Designing a minibinder for a CsgD family regulator

The target is a DNA-binding transcriptional regulator of the CsgD family from Pseudonocardiaceae, possibly just one domain of it. The site considered here spans a set of strands, a neighboring helix and nearby loops.

Target sequence: MTDTYVVLAKRWKRGWELHVEGVGVTQANTLSKAEAVAREYIAFALDLEDENSFEVDVVPQLDAKLAEQVRSARADVRDAERRQREAAAKQREVAKKLGTSGLSGREIAAVLGLTPQRVSQLIGGSARK

Starting binder, 70 residues: SSVVSEKEFVELVSFLRGLKPGQRKKMAKRMGVKELNEDGIREIAAMVKDDPDLMYALLKMLKGVAERAQ

Co-folded model of the target and the binder:
């Protein structure tokens, strides 16, 4: 189970105050650096060894409607990326089964609608994941 | 909040001294000091003496950490 920390980014004199719910406050000079700074801060504040053991969701202080639209758009991008990874995993699994059934890489490519080069990447001869 | 008071300075040093070993290592790296020993804390104090915004940011960050430790 991966914890997610919500960070409210509030504009201030030297950039952005990063209010990390349940943890505390830090700051970043630019909004683009806010996630990395918050991640470092959370690991620091909670004395965690692994900065990558949790997720960080930076939310700029906007009116409620626009903030929700931003959250929804970001969620959609994450979901699309997850679905793409899942589809690639399915392709890899099927490509390997086709190879075990005796199909050549060229035949596998034809069946899956991929290039032979892509099929080689999927099964790699070494069953790379 | 632009002026570094003696009270804020003492508070900063106290918070830095109260950090756990892992936190000390991360703070040292963040601030660009070799080690968060008394020399490293002195270096950080020198950095904030001429930078009230940095002092404000550090105090705010460290107060949150100190409150969680209690």
């Amino acid at each position: 189970m991966t914890d997610t920390y919500v960070v409210l980014a509030k504009r201030w004199k030297r950039g952005w105050e990063l209010h990390v719910e349940g943890v505390g406050v830090t700051q970043a000079n630019t909004l683009s650096k806010a996630e990395a700074v918050a991640r470092e801060y959370i690991a620091f504040a909670l004395d965690l060894e692994d900065e990558n053991s949790f997720e960080v969701d930076v939310v700029p202080q906007l009116d409620a409607k626009l903030a929700e639209q931003v959250r929804s758009a970001r969620a959609d991008v994450r979901d699309a990326e997850r679905r793409q990874r899942e589809a690639a995993a399915k392709q890899r699994e099927v490509a390997k089964k086709l190879g075990t059934s005796g199909l050549s890489g060229r035949e596998i490519a034809a069946v899956l609608g991929l290039t032979p080069q892509r099929v080689s990447q999927l099964i790699g001869g070494s069953a790379r994941k | 909040s632009s002026v570094v008071s003696e009270k804020e300075f003492v508070e900063l040093v106290s918070f830095l001294r109260g950090l756990k070993p892992g936190q000390r290592k991360k703070m040292a790296k963040r601030m660009g000091v070799k080690e968060l020993n008394e020399d490293g804390i002195r270096e950080i104090a020198a950095m904030v003496k001429d930078d009230p915004d940095l002092m404000y940011a550090l105090l705010k960050m460290l107060k949150g950490v100190a409150e969680r430790a209690q």

All structures and outcomes here are a structural model's predictions, plausible but never checked by experiment. Each step mutates the parent, the best binder so far, and is judged against it.

Problem: The starting binder has no reliable pose, so its contacts are unknown. What does Q23->M/L62->F/V65->D do, changing one position in helix 2 and two in helix 4?

Solution: Predicted binding is weaker, and the mutations are dropped. The pose remains uncertain, leaving the cause unclear.

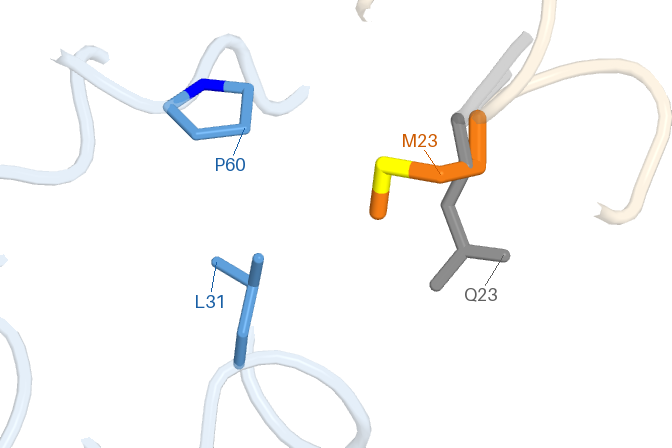
Q23->M near target L31 and P60, with the old binder laid onto the new pose; close-ups show old side chains in gray, new ones in orange and target residues in blue. These views use one predicted model apiece and draw its polar contacts as dashes; the text follows the consensus of the predictions, so the two can differ.

Problem: What if Q23->L alone replaces that polar side chain with a hydrophobic one?

Solution: This is expected to hurt, so Q23 stays. There is still no dependable pose to explain why.

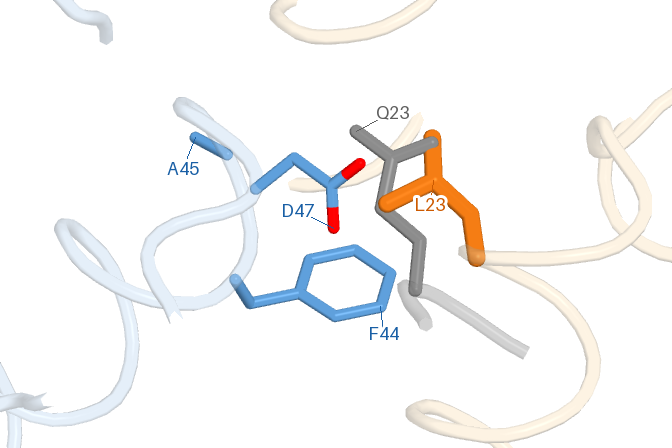
Q23->L with target F44, A45 and D47.

Problem: How does V3->T, adding a hydroxyl in the binder's N-terminal loop, compare?

Solution: Predicted binding is essentially unchanged and the pose unresolved. The parent keeps V3.

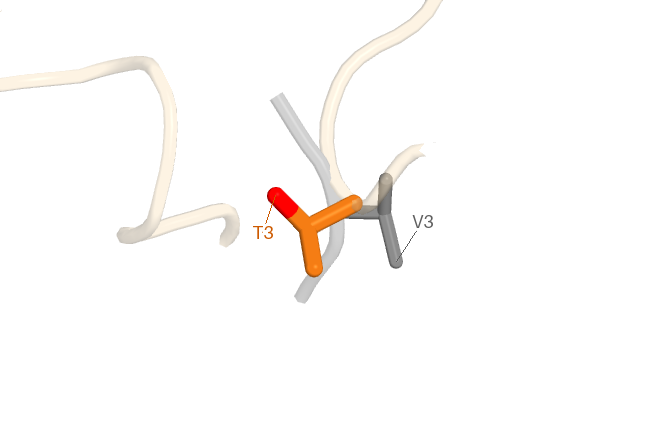
V3->T, with no target residue close enough to draw.

Problem: K20->E/L54->V/A57->V reverses a loop charge and puts two valines in helix 4. What follows?

Solution: The variant is a poorer predicted binder, again without a settled pose, and is discarded. Valine's low helix propensity may contribute, but the three effects cannot be separated.

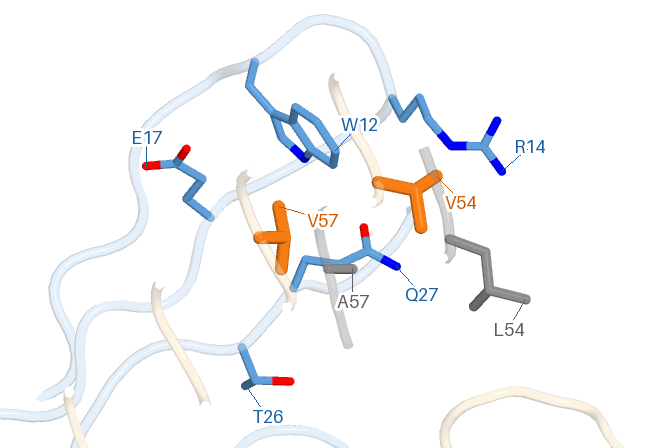
A57->V and L54->V with target W12, R14, E17, T26 and Q27.

Problem: A57 has no established contacts. What does A57->M do on its own?

Solution: Predicted binding is far stronger, and this becomes the parent. A confident pose appears, with M57 against target W12, E17, T26 and Q27. Long, flexible methionine probably fills space between the tryptophan and the strands that alanine cannot reach.

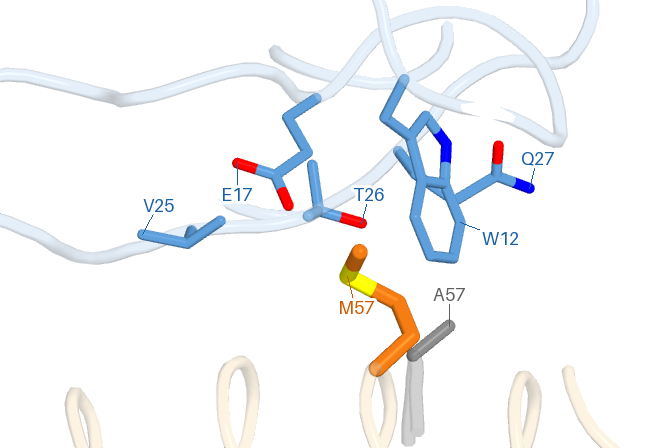
A57->M with target W12, E17, V25, T26 and Q27.

Problem: Besides those M57 contacts, binder K26 rests on target A43 and F44, while binder K60 forms a salt bridge with target E17 and touches V25. What about K26->L/M57->N/K60->R?

Solution: It is predicted to weaken binding greatly, and the parent stands. The pose becomes unreliable. Shorter, polar asparagine plausibly forfeits methionine's packing, though the other mutations may share the blame.

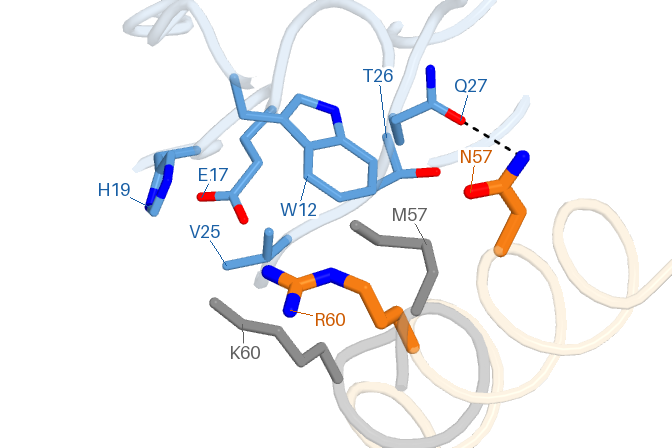
M57->N and K60->R with target W12, E17, H19, V25, T26 and Q27.

Problem: What happens when K60->L puts a hydrophobic side chain beside target E17 and V25?

Solution: Predicted binding is weaker, so lysine stays. Leucine still touches target V25 but cannot pair with E17, which suggests that the charge matters.

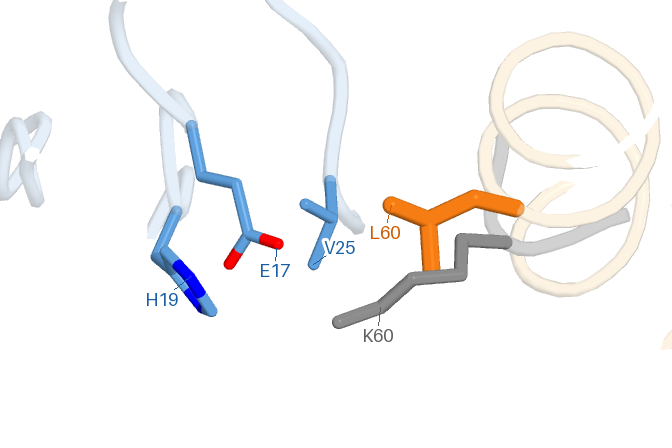
K60->L with target E17, H19 and V25.

Problem: Binder D53, in helix 4, lies against target loop residues K13 and R14 and forms salt bridges with both. How does D53->W fare?

Solution: It is a poorer predicted binder and is set aside. Tryptophan packs against target W12 and R14, but that apparently cannot replace an acid's attraction to this basic loop.

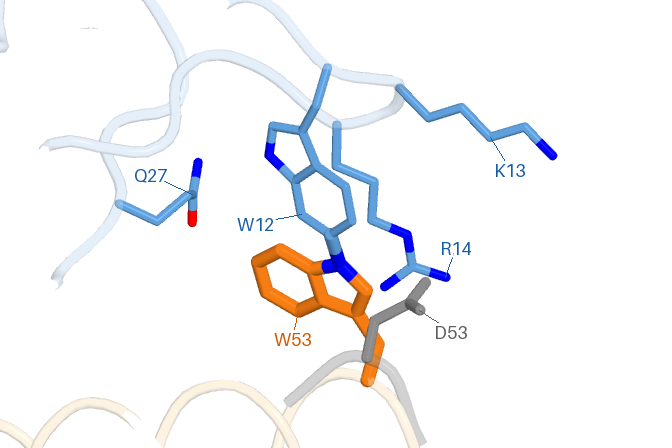
D53->W with target W12, K13, R14 and Q27.

Problem: Along the same helix, Y56 touches target W12 and hydrogen-bonds to E17. Binder M61 contacts target T26 and Y41, with a backbone hydrogen bond to the latter. What does D53->G/Y56->H/M61->Y do?

Solution: It is expected to hurt badly and is not kept. No trustworthy pose remains. Glycine removes the acid and may loosen the helix, but with three contact positions changed, no single cause stands out.

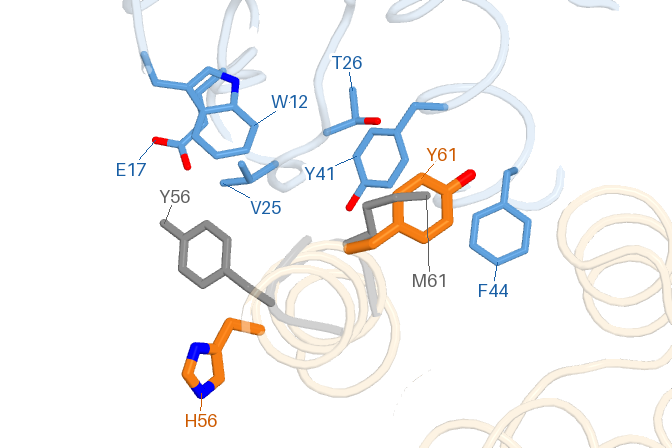
M61->Y and Y56->H with target W12, E17, V25, T26, Y41 and F44.

Problem: Binder K20 only grazes target D47. What results from K20->R/Y56->L/M61->A, which also shrinks the two side chains on target W12 and T26?

Solution: Predicted binding is weaker, and the parent stays. R20 gains a salt bridge with target D47, but L56 has no lasting contact, and A61 keeps its packing and backbone bond with target Y41 while losing T26. The losses probably outweigh the new charge pair.

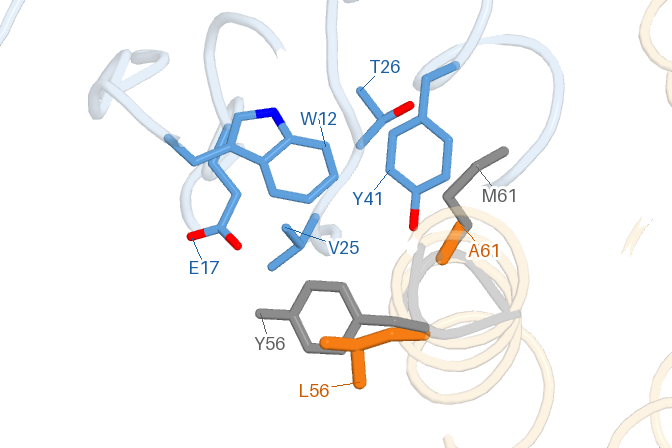
M61->A and Y56->L with target W12, E17, V25, T26 and Y41.

Problem: In this parent, Q23 hydrogen-bonds to the backbone of target F44 and A45 and lies against F44 and D47. What is the effect of Q23->Y?

Solution: The variant is a far poorer predicted binder, with no clear pose, so glutamine remains. Its slim amide likely suits the exposed backbone at the end of the target helix in a way a bulky ring does not.

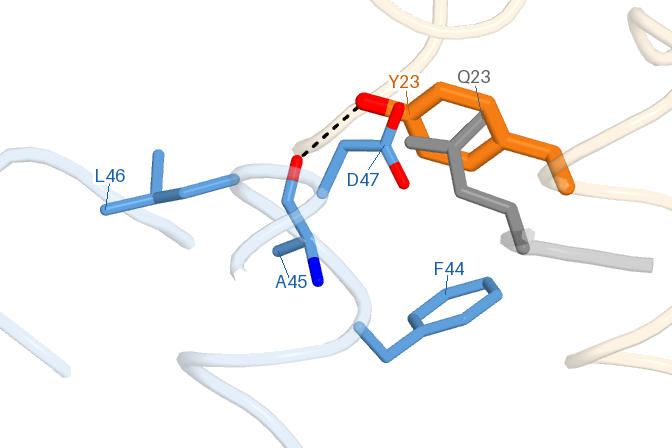
Q23->Y with target F44, A45, L46 and D47.

Problem: K60->R alone retains the positive charge beside target E17 and V25. How does it compare?

Solution: It is predicted to weaken binding and is dropped. Arginine preserves both contacts, yet binder Y56 loses its hydrogen bond to target E17. The larger charged group may disturb how the two residues share that glutamate.

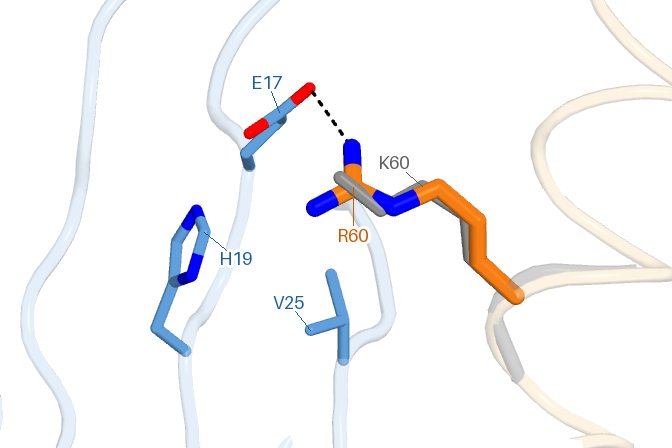
K60->R with target E17, H19 and V25.

Problem: And K60->V, with a short, branched side chain at the same spot?

Solution: Predicted binding is much weaker, the pose is no longer reliable, and K60 stays. Like leucine, valine lacks the charge; its shorter reach and poorer fit in a helix may explain the larger drop.

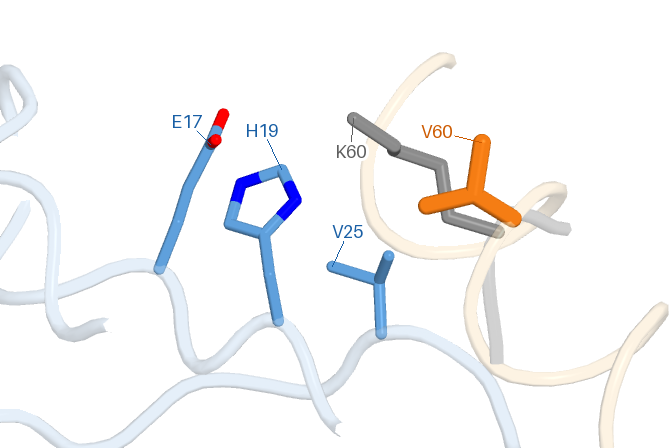
K60->V with target E17, H19 and V25.

Problem: Binder K26, in helix 2, contacts target A43 and F44, while D39 and V48, in helix 3, have no consistent target contacts. What does K26->R/D39->N/V48->A do?

Solution: This is a better predicted binder and becomes the parent. R26 retains both contacts, forms salt bridges with target E40 and E51, packs against E51 and hydrogen-bonds to the backbone of L48. Binder N39 and A48 still make no steady contact. Arginine's broader reach is a plausible cause, although it is not tested alone.

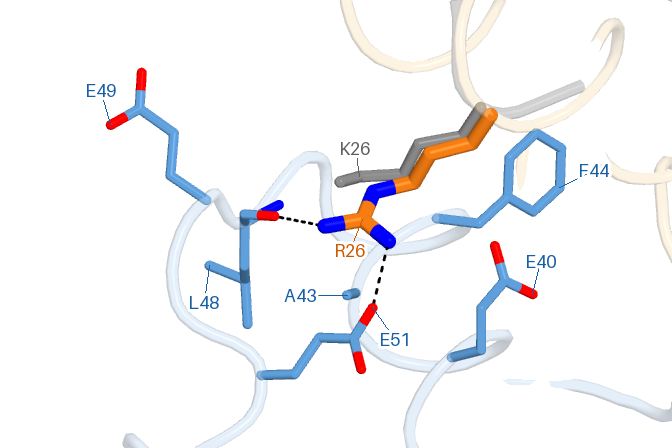
K26->R with target E40, A43, F44, L48, E49 and E51.

Problem: G64, in binder helix 4, just brushes target V23. What does G64->P bring?

Solution: It is predicted to strengthen binding and is carried forward. P64 packs against target G24. Proline often disrupts helices, but here its ring may fit snugly over a strand residue that has no side chain.

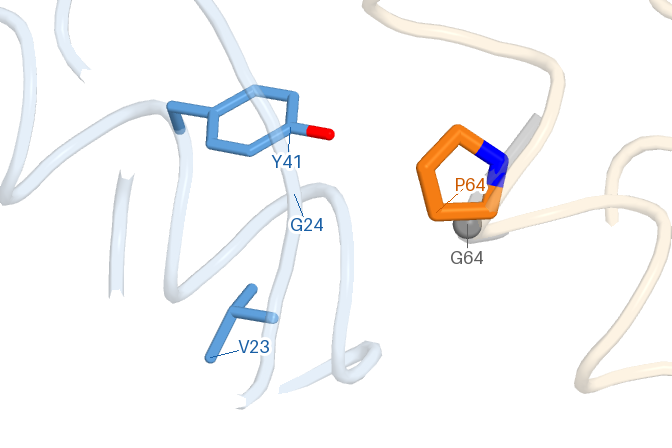
G64->P with target V23, G24 and Y41.

Problem: Binder R26 pairs with target E40 and E51, packs against A43, F44 and E51, and now bonds to the backbone of both L48 and E49. How does R26->Y compare?

Solution: Predicted binding is about the same, so R26 stays. Tyrosine packs against target E40, Y41 and F44. Binder K20 gains a salt bridge with target D47, and binder R30 trades its salt bridge with target E40 for a backbone bond to Q27. Binder Q23 loses its hold on target A45 and D47. These changes seem to balance, so a charge at position 26 appears dispensable.

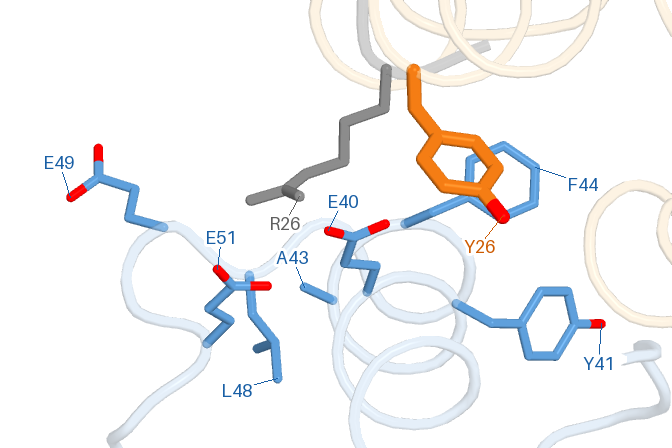
R26->Y with target E40, Y41, A43, F44, L48, E49 and E51.

The best design carries K26->R/D39->N/V48->A/A57->M/G64->P. It has a confident modelled interface and is a far better predicted binder than the start.

Final binder: SSVVSEKEFVELVSFLRGLKPGQRKRMAKRMGVKELNENGIREIAAMAKDDPDLMYMLLKMLKPVAERAQ

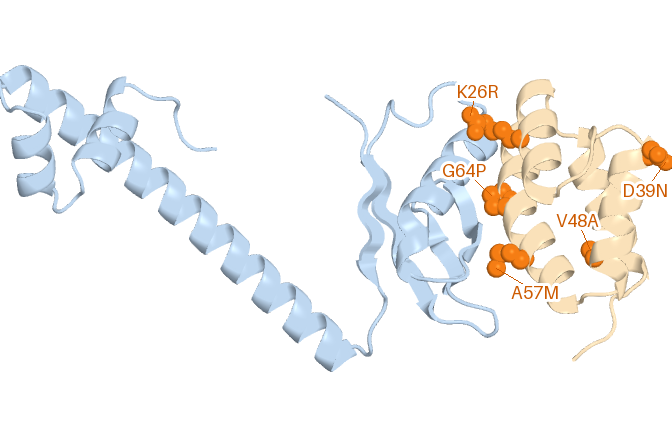
The final complex, with the target pale blue, the binder pale orange and side chains that differ from the start as orange spheres.

The predictions favor a binder whose helix 4 runs across the target's strands, with methionine at 57 packed beside target W12, an acid at 53 facing target K13 and R14, and lysine at 60 for target E17. Proline at 64 suits target G24. Tyrosine at 56 and methionine at 61 appear useful too, although neither is changed alone.

Around target F44, the predictions favor glutamine at binder position 23 to bond with the backbone, and a large side chain at 26, either arginine or tyrosine. Binder L19, M27 and L62 also cover that ring in the model, though their individual value is untested. The substitutions to avoid are leucine or tyrosine at 23, tryptophan at 53, and leucine, valine or even arginine at 60.